# Designing a minibinder against coproheme decarboxylase

The binder covers a surface of bacterial coproheme decarboxylase made of helices, loops and a few strand residues, where aromatic and aliphatic side chains mix with histidines and charged groups. The binder has 92 residues and meets this surface with a long loop and the helices around it.

Target sequence: MVEQFTCHFALKYTARWNELSDQEKKVAINEVVLLFKKYEGKVGLRGSYVSQAFQAHTDILLWMYADRFEDIQDLQLEIRRSPLGKSVDTPHAFTGMTKSFEFSEHPTSFQMGIPPRDYLCFYPFVRTPEYYLLPKWERGALLKDHGQIGHEFVPGILTNGVHAFGLGDYEWLLSFETDDLGLLVDCVRKLRESKSRLYMQNETPFIVGRLFDLEEALSQF

Starting binder: SEAMRRILARMGYSDAQISFMLGLLQEALRRDFDEPTEDTQFSQFDTLDERAAAFGDNDENLERFLKFYFGKLGIKTPAEAQRLLEEYAREN

The two are predicted to dock like this:
Amino acid sequence: MVEQFTCHFALKYTARWNELSDQEKKVAINEVVLLFKKYEGKVGLRGSYVSQAFQAHTDILLWMYADRFEDIQDLQLEIRRSPLGKSVDTPHAFTGMTKSFEFSEHPTSFQMGIPPRDYLCFYPFVRTPEYYLLPKWERGALLKDHGQIGHEFVPGILTNGVHAFGLGDYEWLLSFETDDLGLLVDCVRKLRESKSRLYMQNETPFIVGRLFDLEEALSQF
Amino acid sequence: SEAMRRILARMGYSDAQISFMLGLLQEALRRDFDEPTEDTQFSQFDTLDERAAAFGDNDENLERFLKFYFGKLGIKTPAEAQRLLEEYAREN
């Protein structure tokens, strides 16, 4: 099985976007849509998410995956050079990969081809140094406890965890998907009771988004 | 689940082979629940029916998943399924 790379590409429209006419915006959006079509077969788009009301510094999150990281980076660079790309900030860098080290792995929902859900809850994740100094059996017990608490919310929540340590400022990137935000809230609240929470250092930025088709997502602003 | 059986039958597996293969997949779901997994993940499904339902009506993607999963186990043809089924029967 080929390991895959992921990127959650964050966009924030700037005042420059507001200076474009309606026709210029339409052309700019279409150019980005055509760029994703150009990379069809090389870069997958899991979903386009609108974060208005959930995140102050991110308007759109584009969830990409590919066998080769270069294809993701090349596409993003082409987008950055387009008229739309010149009218946005990119406030975050979220690159990860599917890989297994110590424990069993779940196939991610995006790799299995399970259809995306109406909402994404995305956040990076960093544990305290003390966690990694625990013996493996103890880390395993903490992960089992966490998994059993989360299991209560099956099958309403899809999970997609990928490694990020060595690819940026984070250790993990987590993408939960659900059709029911209330269920997600209940899940994250219940997981606060997990013993593994003692070893949590960072879970921000926390970005929730609503799924749109790509063209439609880009058109919301 | 009936969707998984239908797809595996179309791929040429016998009823006995399908039951064996789905038993392996169900055991994997049980193991995922009971065992530690890589960071912050948890089992998404209790049953094969729930896993199949997650695909909605998208049989193409479900078939792709089944090929992927069983291919990792060395099952890409009915002959390979038969060999493993017979080996399992001898051991149990």

Every structure and outcome here comes from computer modelling rather than laboratory measurement. Each variant is made from and compared with the template, meaning the best design so far. All edits are in the binder.

1. What happens with F42→L and F45→L, both in the long loop? Prediction: The pair is predicted to weaken binding. In the template, F42 rests against target G147, G150, V154, T159 and F176, while F45 covers target I114 and P155. The variant cannot be placed reliably. Leucine may fill these spaces less well, but neither edit can be blamed individually.

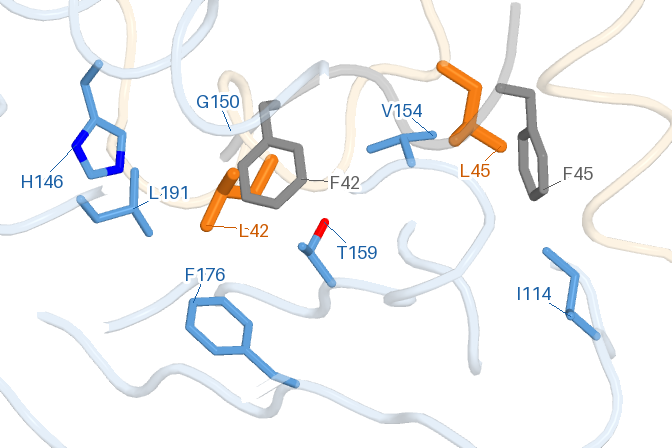
F42→L and F45→L near target I114, V154 and F176, with old side chains gray, new ones orange and target residues blue. The close-ups each come from a single predicted structure, whose polar contacts are dashed; the description keeps to bonds found in a majority of the models.

2. How does F68→M in helix 4 fare? Prediction: Predicted binding is stronger, and this variant becomes the template. The phenylalanine lay against target M1, whereas methionine meets target F101, perhaps because a flexible chain fits around that ring. Elsewhere, binder D39 gains a hydrogen bond to target H163, and binder D34 loses one to target K144.

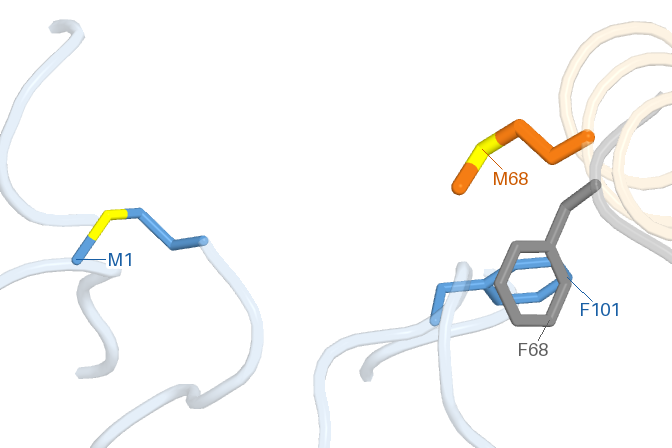
F68→M with target M1 and F101.

3. What follows from F42→S in the long loop with K72→I in helix 4? Prediction: Binding is predicted to be far weaker, so the template stays. Serine lacks the broad nonpolar face of F42, and isoleucine replaces a lysine that touched target E102 and hydrogen-bonded to the backbone of target S104. No dependable pose emerges, and either loss could matter.

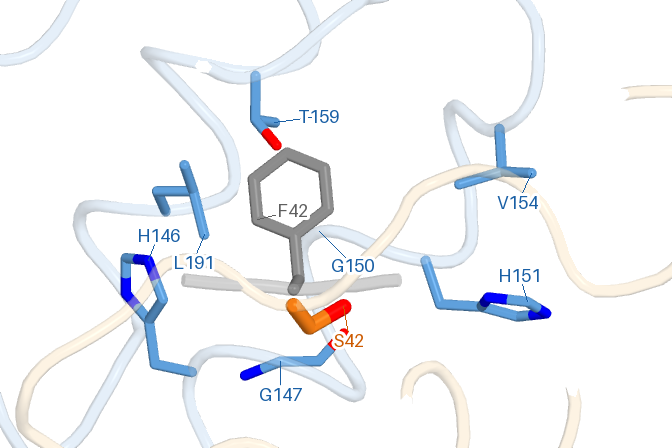
F42→S laid onto the template's pose, near target G147, V154 and T159.

4. What about F42→Q alone? Prediction: This edit is predicted to be tolerated, with no advantage, and is not kept. The binder shifts, and glutamine touches target G147 and hydrogen-bonds to its backbone. Binder E38 gains a salt bridge to target R139. New polar contacts may offset the lost packing, so a ring at position 42 appears dispensable.

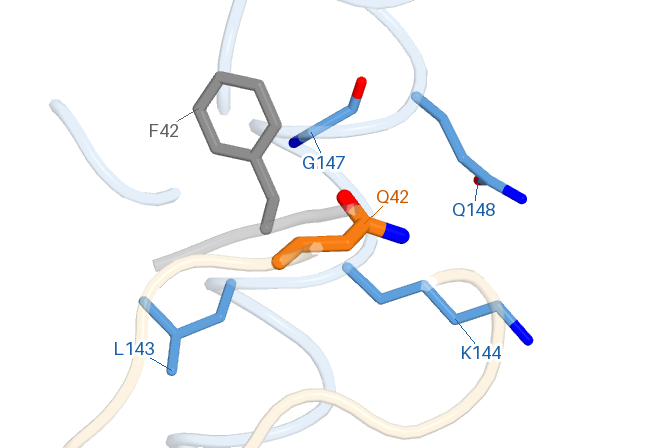
F42→Q near target K144, G147 and Q148, with the old binder laid onto the new pose.

5. What do the loop edits E38→S and N58→D do together? Prediction: They are predicted to be severely damaging and are dropped. E38 made a salt bridge with target R127, hydrogen-bonded to target Y131 and lay against target L143 and W172. N58 only grazed target P115. Serine may be too short to replace glutamate, but the new pose is uncertain and the edits are not separated.

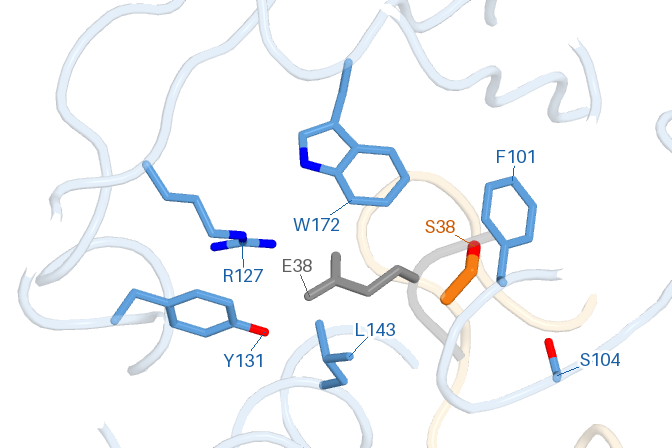
E38→S among target R127, Y131, L143 and W172.

6. How does E38→M compare with the template? Prediction: Predicted binding is about the same, and the template stands. Methionine gives up the salt bridge and hydrogen bond but settles against target F125 and W172. The charge therefore seems optional, perhaps provided that the side chain is long enough to pack.

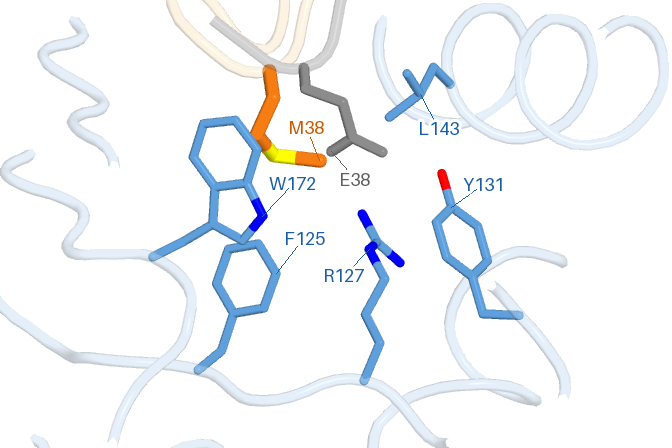
E38→M with target F125, R127 and W172.

7. What is the effect of Y69→Q in helix 4? Prediction: The edit is predicted to weaken binding, so tyrosine stays. It only brushed target F101, and glutamine finds no lasting partner. Contacts along the binder's long loop also rearrange, but these changes do not clearly explain the result.

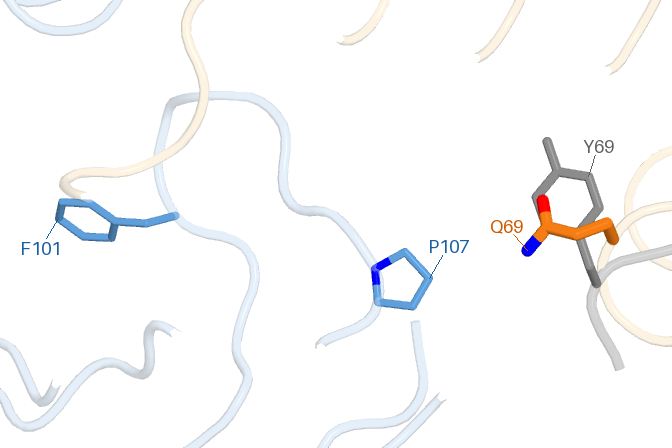
Y69→Q with target F101 and P107.

8. What happens when P36→Y in the long loop joins A54→E in helix 3? Prediction: Predicted binding is much weaker, and neither edit is kept. P36 lay on target L143 and K144. A54 sat against target I114, its backbone hydrogen-bonded to target R117. Either larger side chain might crowd its site, though the variant's placement is too uncertain to tell.

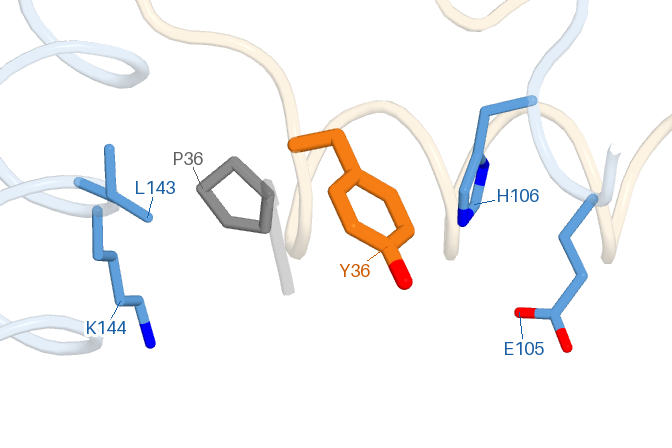
P36→Y laid onto the template's pose, near target H106, L143 and K144.

9. How does F65→I in helix 4 fare? Prediction: It is predicted to be damaging and is set aside. F65 spanned target F101 and M112, and with isoleucine no reliable pose is found. A shorter, branched side chain may fit this patch poorly despite being hydrophobic.

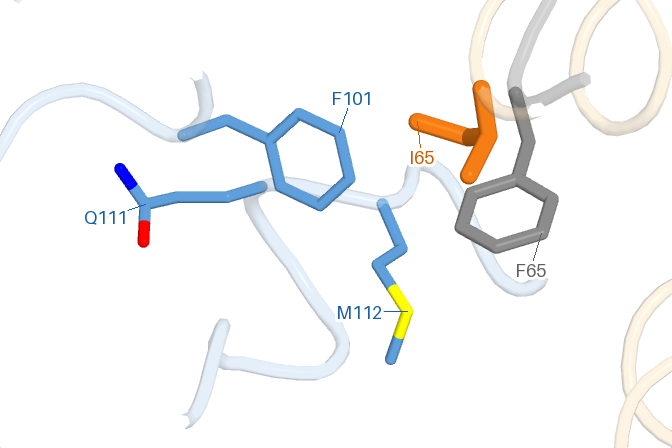
F65→I with target F101, Q111 and M112.

10. What does F65→H do at the same position? Prediction: Histidine is predicted to be tolerated, leaving the template unchanged. In a shifted pose it keeps contact with target M112 but loses target F101. Taken with the isoleucine result, this suggests that a flat ring matters more here than hydrophobicity alone.

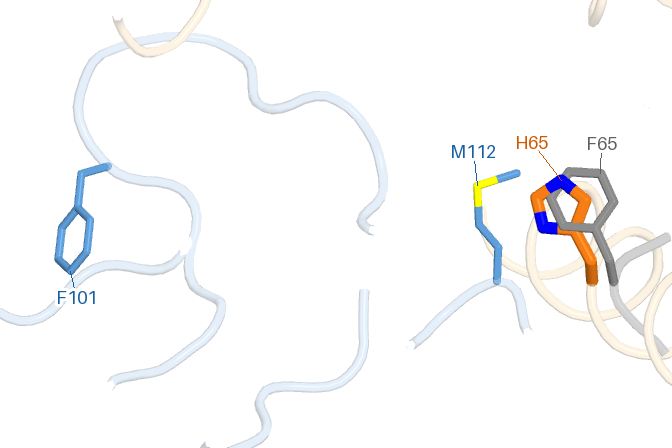
F65→H with target F101 and M112.

11. What comes of D32→A in helix 2 with R51→L in helix 3? Prediction: The pair is predicted to strengthen binding, and both edits enter the template. Alanine loses the aspartate's hydrogen bond and packing with target H106, while leucine, like arginine, only skims target M112. The backbone of binder D34 regains its hydrogen bond to target K144. The local contacts do not explain the gain, and neither edit can take sole credit.

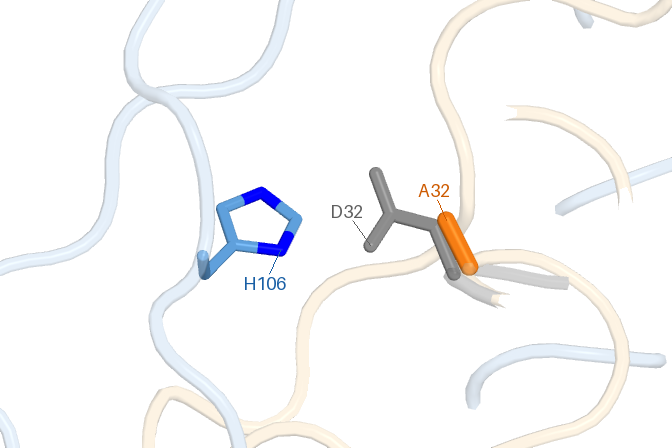
D32→A beside target H106.

12. What does L51→I change? Prediction: Predicted binding is essentially unchanged, so leucine remains. Both isomers make only glancing contact with target M112, which may be why the position of the branch matters little.

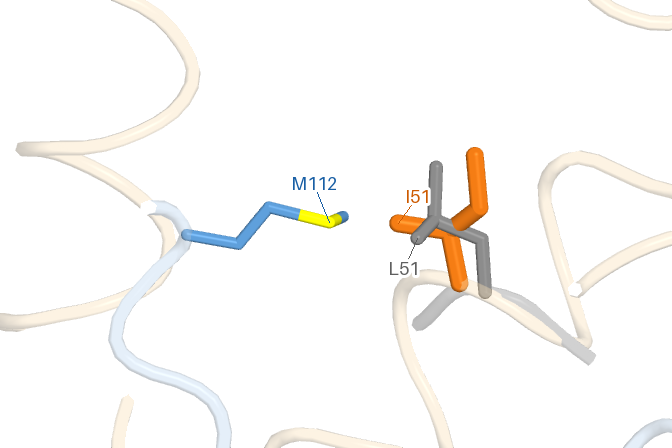
L51→I beside target M112.

13. How does Q41→F in the long loop fare? Prediction: Binding is predicted to weaken, and the edit is dropped. Glutamine touched target G161 and hydrogen-bonded to its backbone. Phenylalanine instead lies against target P107, T108, S109, M112 and I114 as the binder shifts. That packing may not repay the lost hydrogen bond and the rearranged loop contacts.

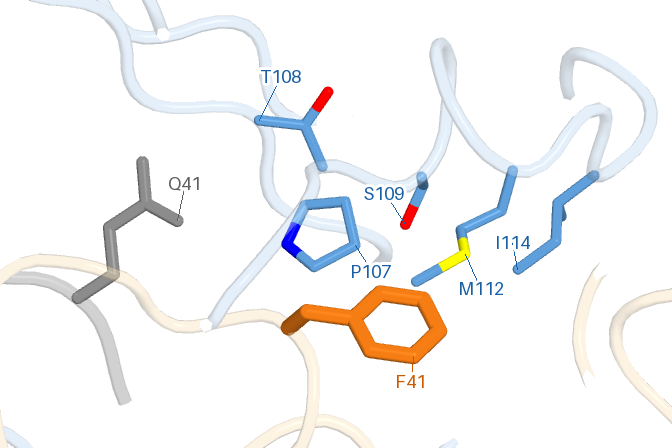
Q41→F near target P107, S109 and M112, with the old binder laid onto the new pose.

14. How does Q41→D fare? Prediction: It is predicted to be highly advantageous, and the variant becomes the template. Aspartate leaves target G161 and only lightly touches target H146 and L174. The pose shifts, bringing binder F42 against target H146 and binder F45 against target M112. Aspartate's own contacts hardly explain so large a gain, but a short polar side chain may let its neighbours seat better.

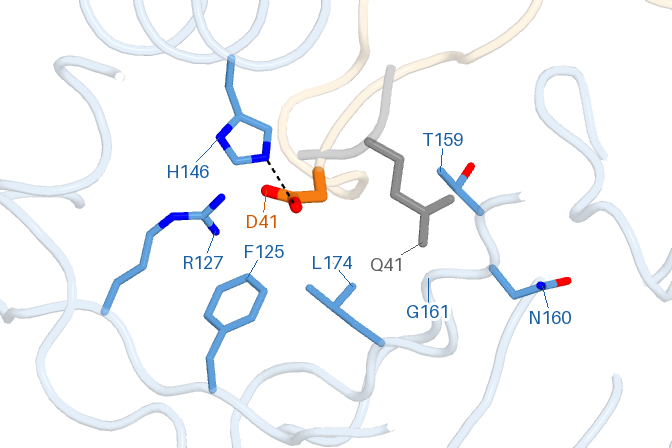
Q41→D among target H146, G161 and L174.

15. What does P36→Y do on its own? Prediction: The edit is predicted to be tolerated but is not carried forward. Tyrosine keeps proline's contacts with target L143 and K144 and also reaches target G147. This points toward A54→E as the problem in variant 8, although the template has changed since then.

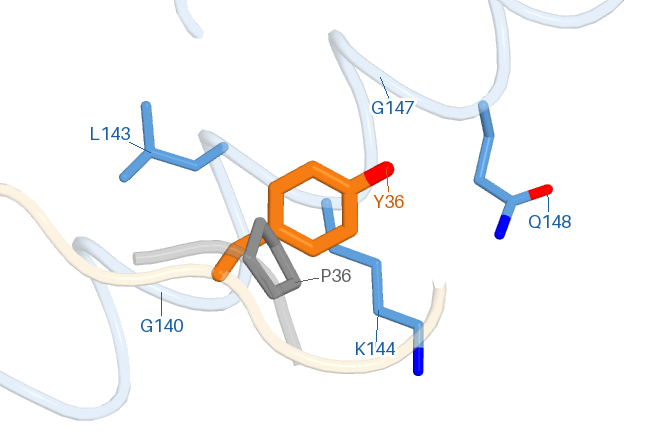
P36→Y with target L143, K144 and G147.

16. What results from N58→Y in a loop with Y69→E in helix 4? Prediction: Predicted binding is far weaker, and the template is retained. Position 58 still meets target P115, but glutamate merely grazes target F101 and F103, whereas Y69 rested against F101. Binder K72 also loses its hydrogen bond to target S104. Losing the ring at 69 is a plausible cause, in line with variant 7, but N58→Y may contribute.

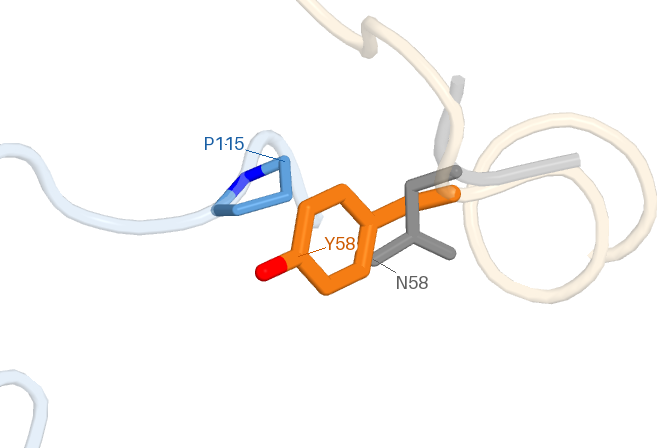
N58→Y beside target P115.

The best design overall is variant 14, which carries D32→A, Q41→D, R51→L and F68→M. It is predicted to bind far more strongly than the start, and its interface is modelled with confidence.

Final binder: SEAMRRILARMGYSDAQISFMLGLLQEALRRAFDEPTEDTDFSQFDTLDELAAAFGDNDENLERFLKMYFGKLGIKTPAEAQRLLEEYAREN

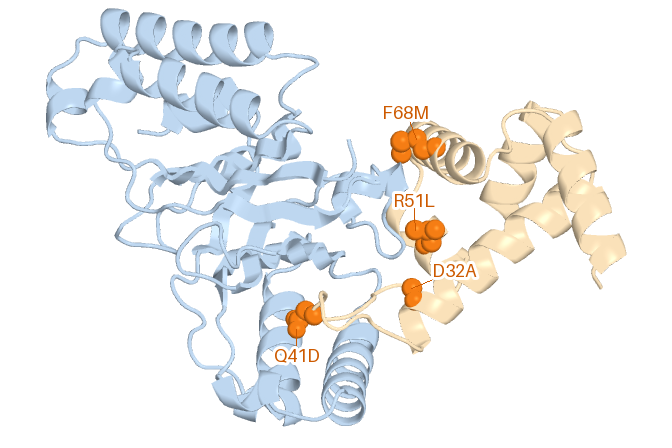
The final complex, with the target pale blue, the binder pale orange and side chains that differ from the start as orange spheres.

## What this target wants from a binder

At target F101 and M112, the predictions favor a largely nonpolar face on binder helix 4, with a flat ring at 65, methionine at 68 and tyrosine at 69. Nearby, binder K72 hydrogen-bonds to the target backbone. Binder F45, A54 and F55 form another nonpolar cluster around target I114.

In the long loop, the predictions favor aspartate at 41 over glutamine or phenylalanine. Binder D39 meets target H163 and W172, and binder Q44 hydrogen-bonds to target S109 and T159, though neither was varied. Other binder positions allow a choice: proline or tyrosine at 36, a long glutamate or methionine at 38, and phenylalanine or glutamine at 42. In the flanking helices, alanine at 32 is favored jointly with leucine or isoleucine at 51.

The predictions argue against phenylalanine at 41, isoleucine at 65 and glutamine at 69. On the less certain evidence of paired edits, they also discourage serine at 38 or 42, leucine at both 42 and 45, and glutamate at 54 or 69.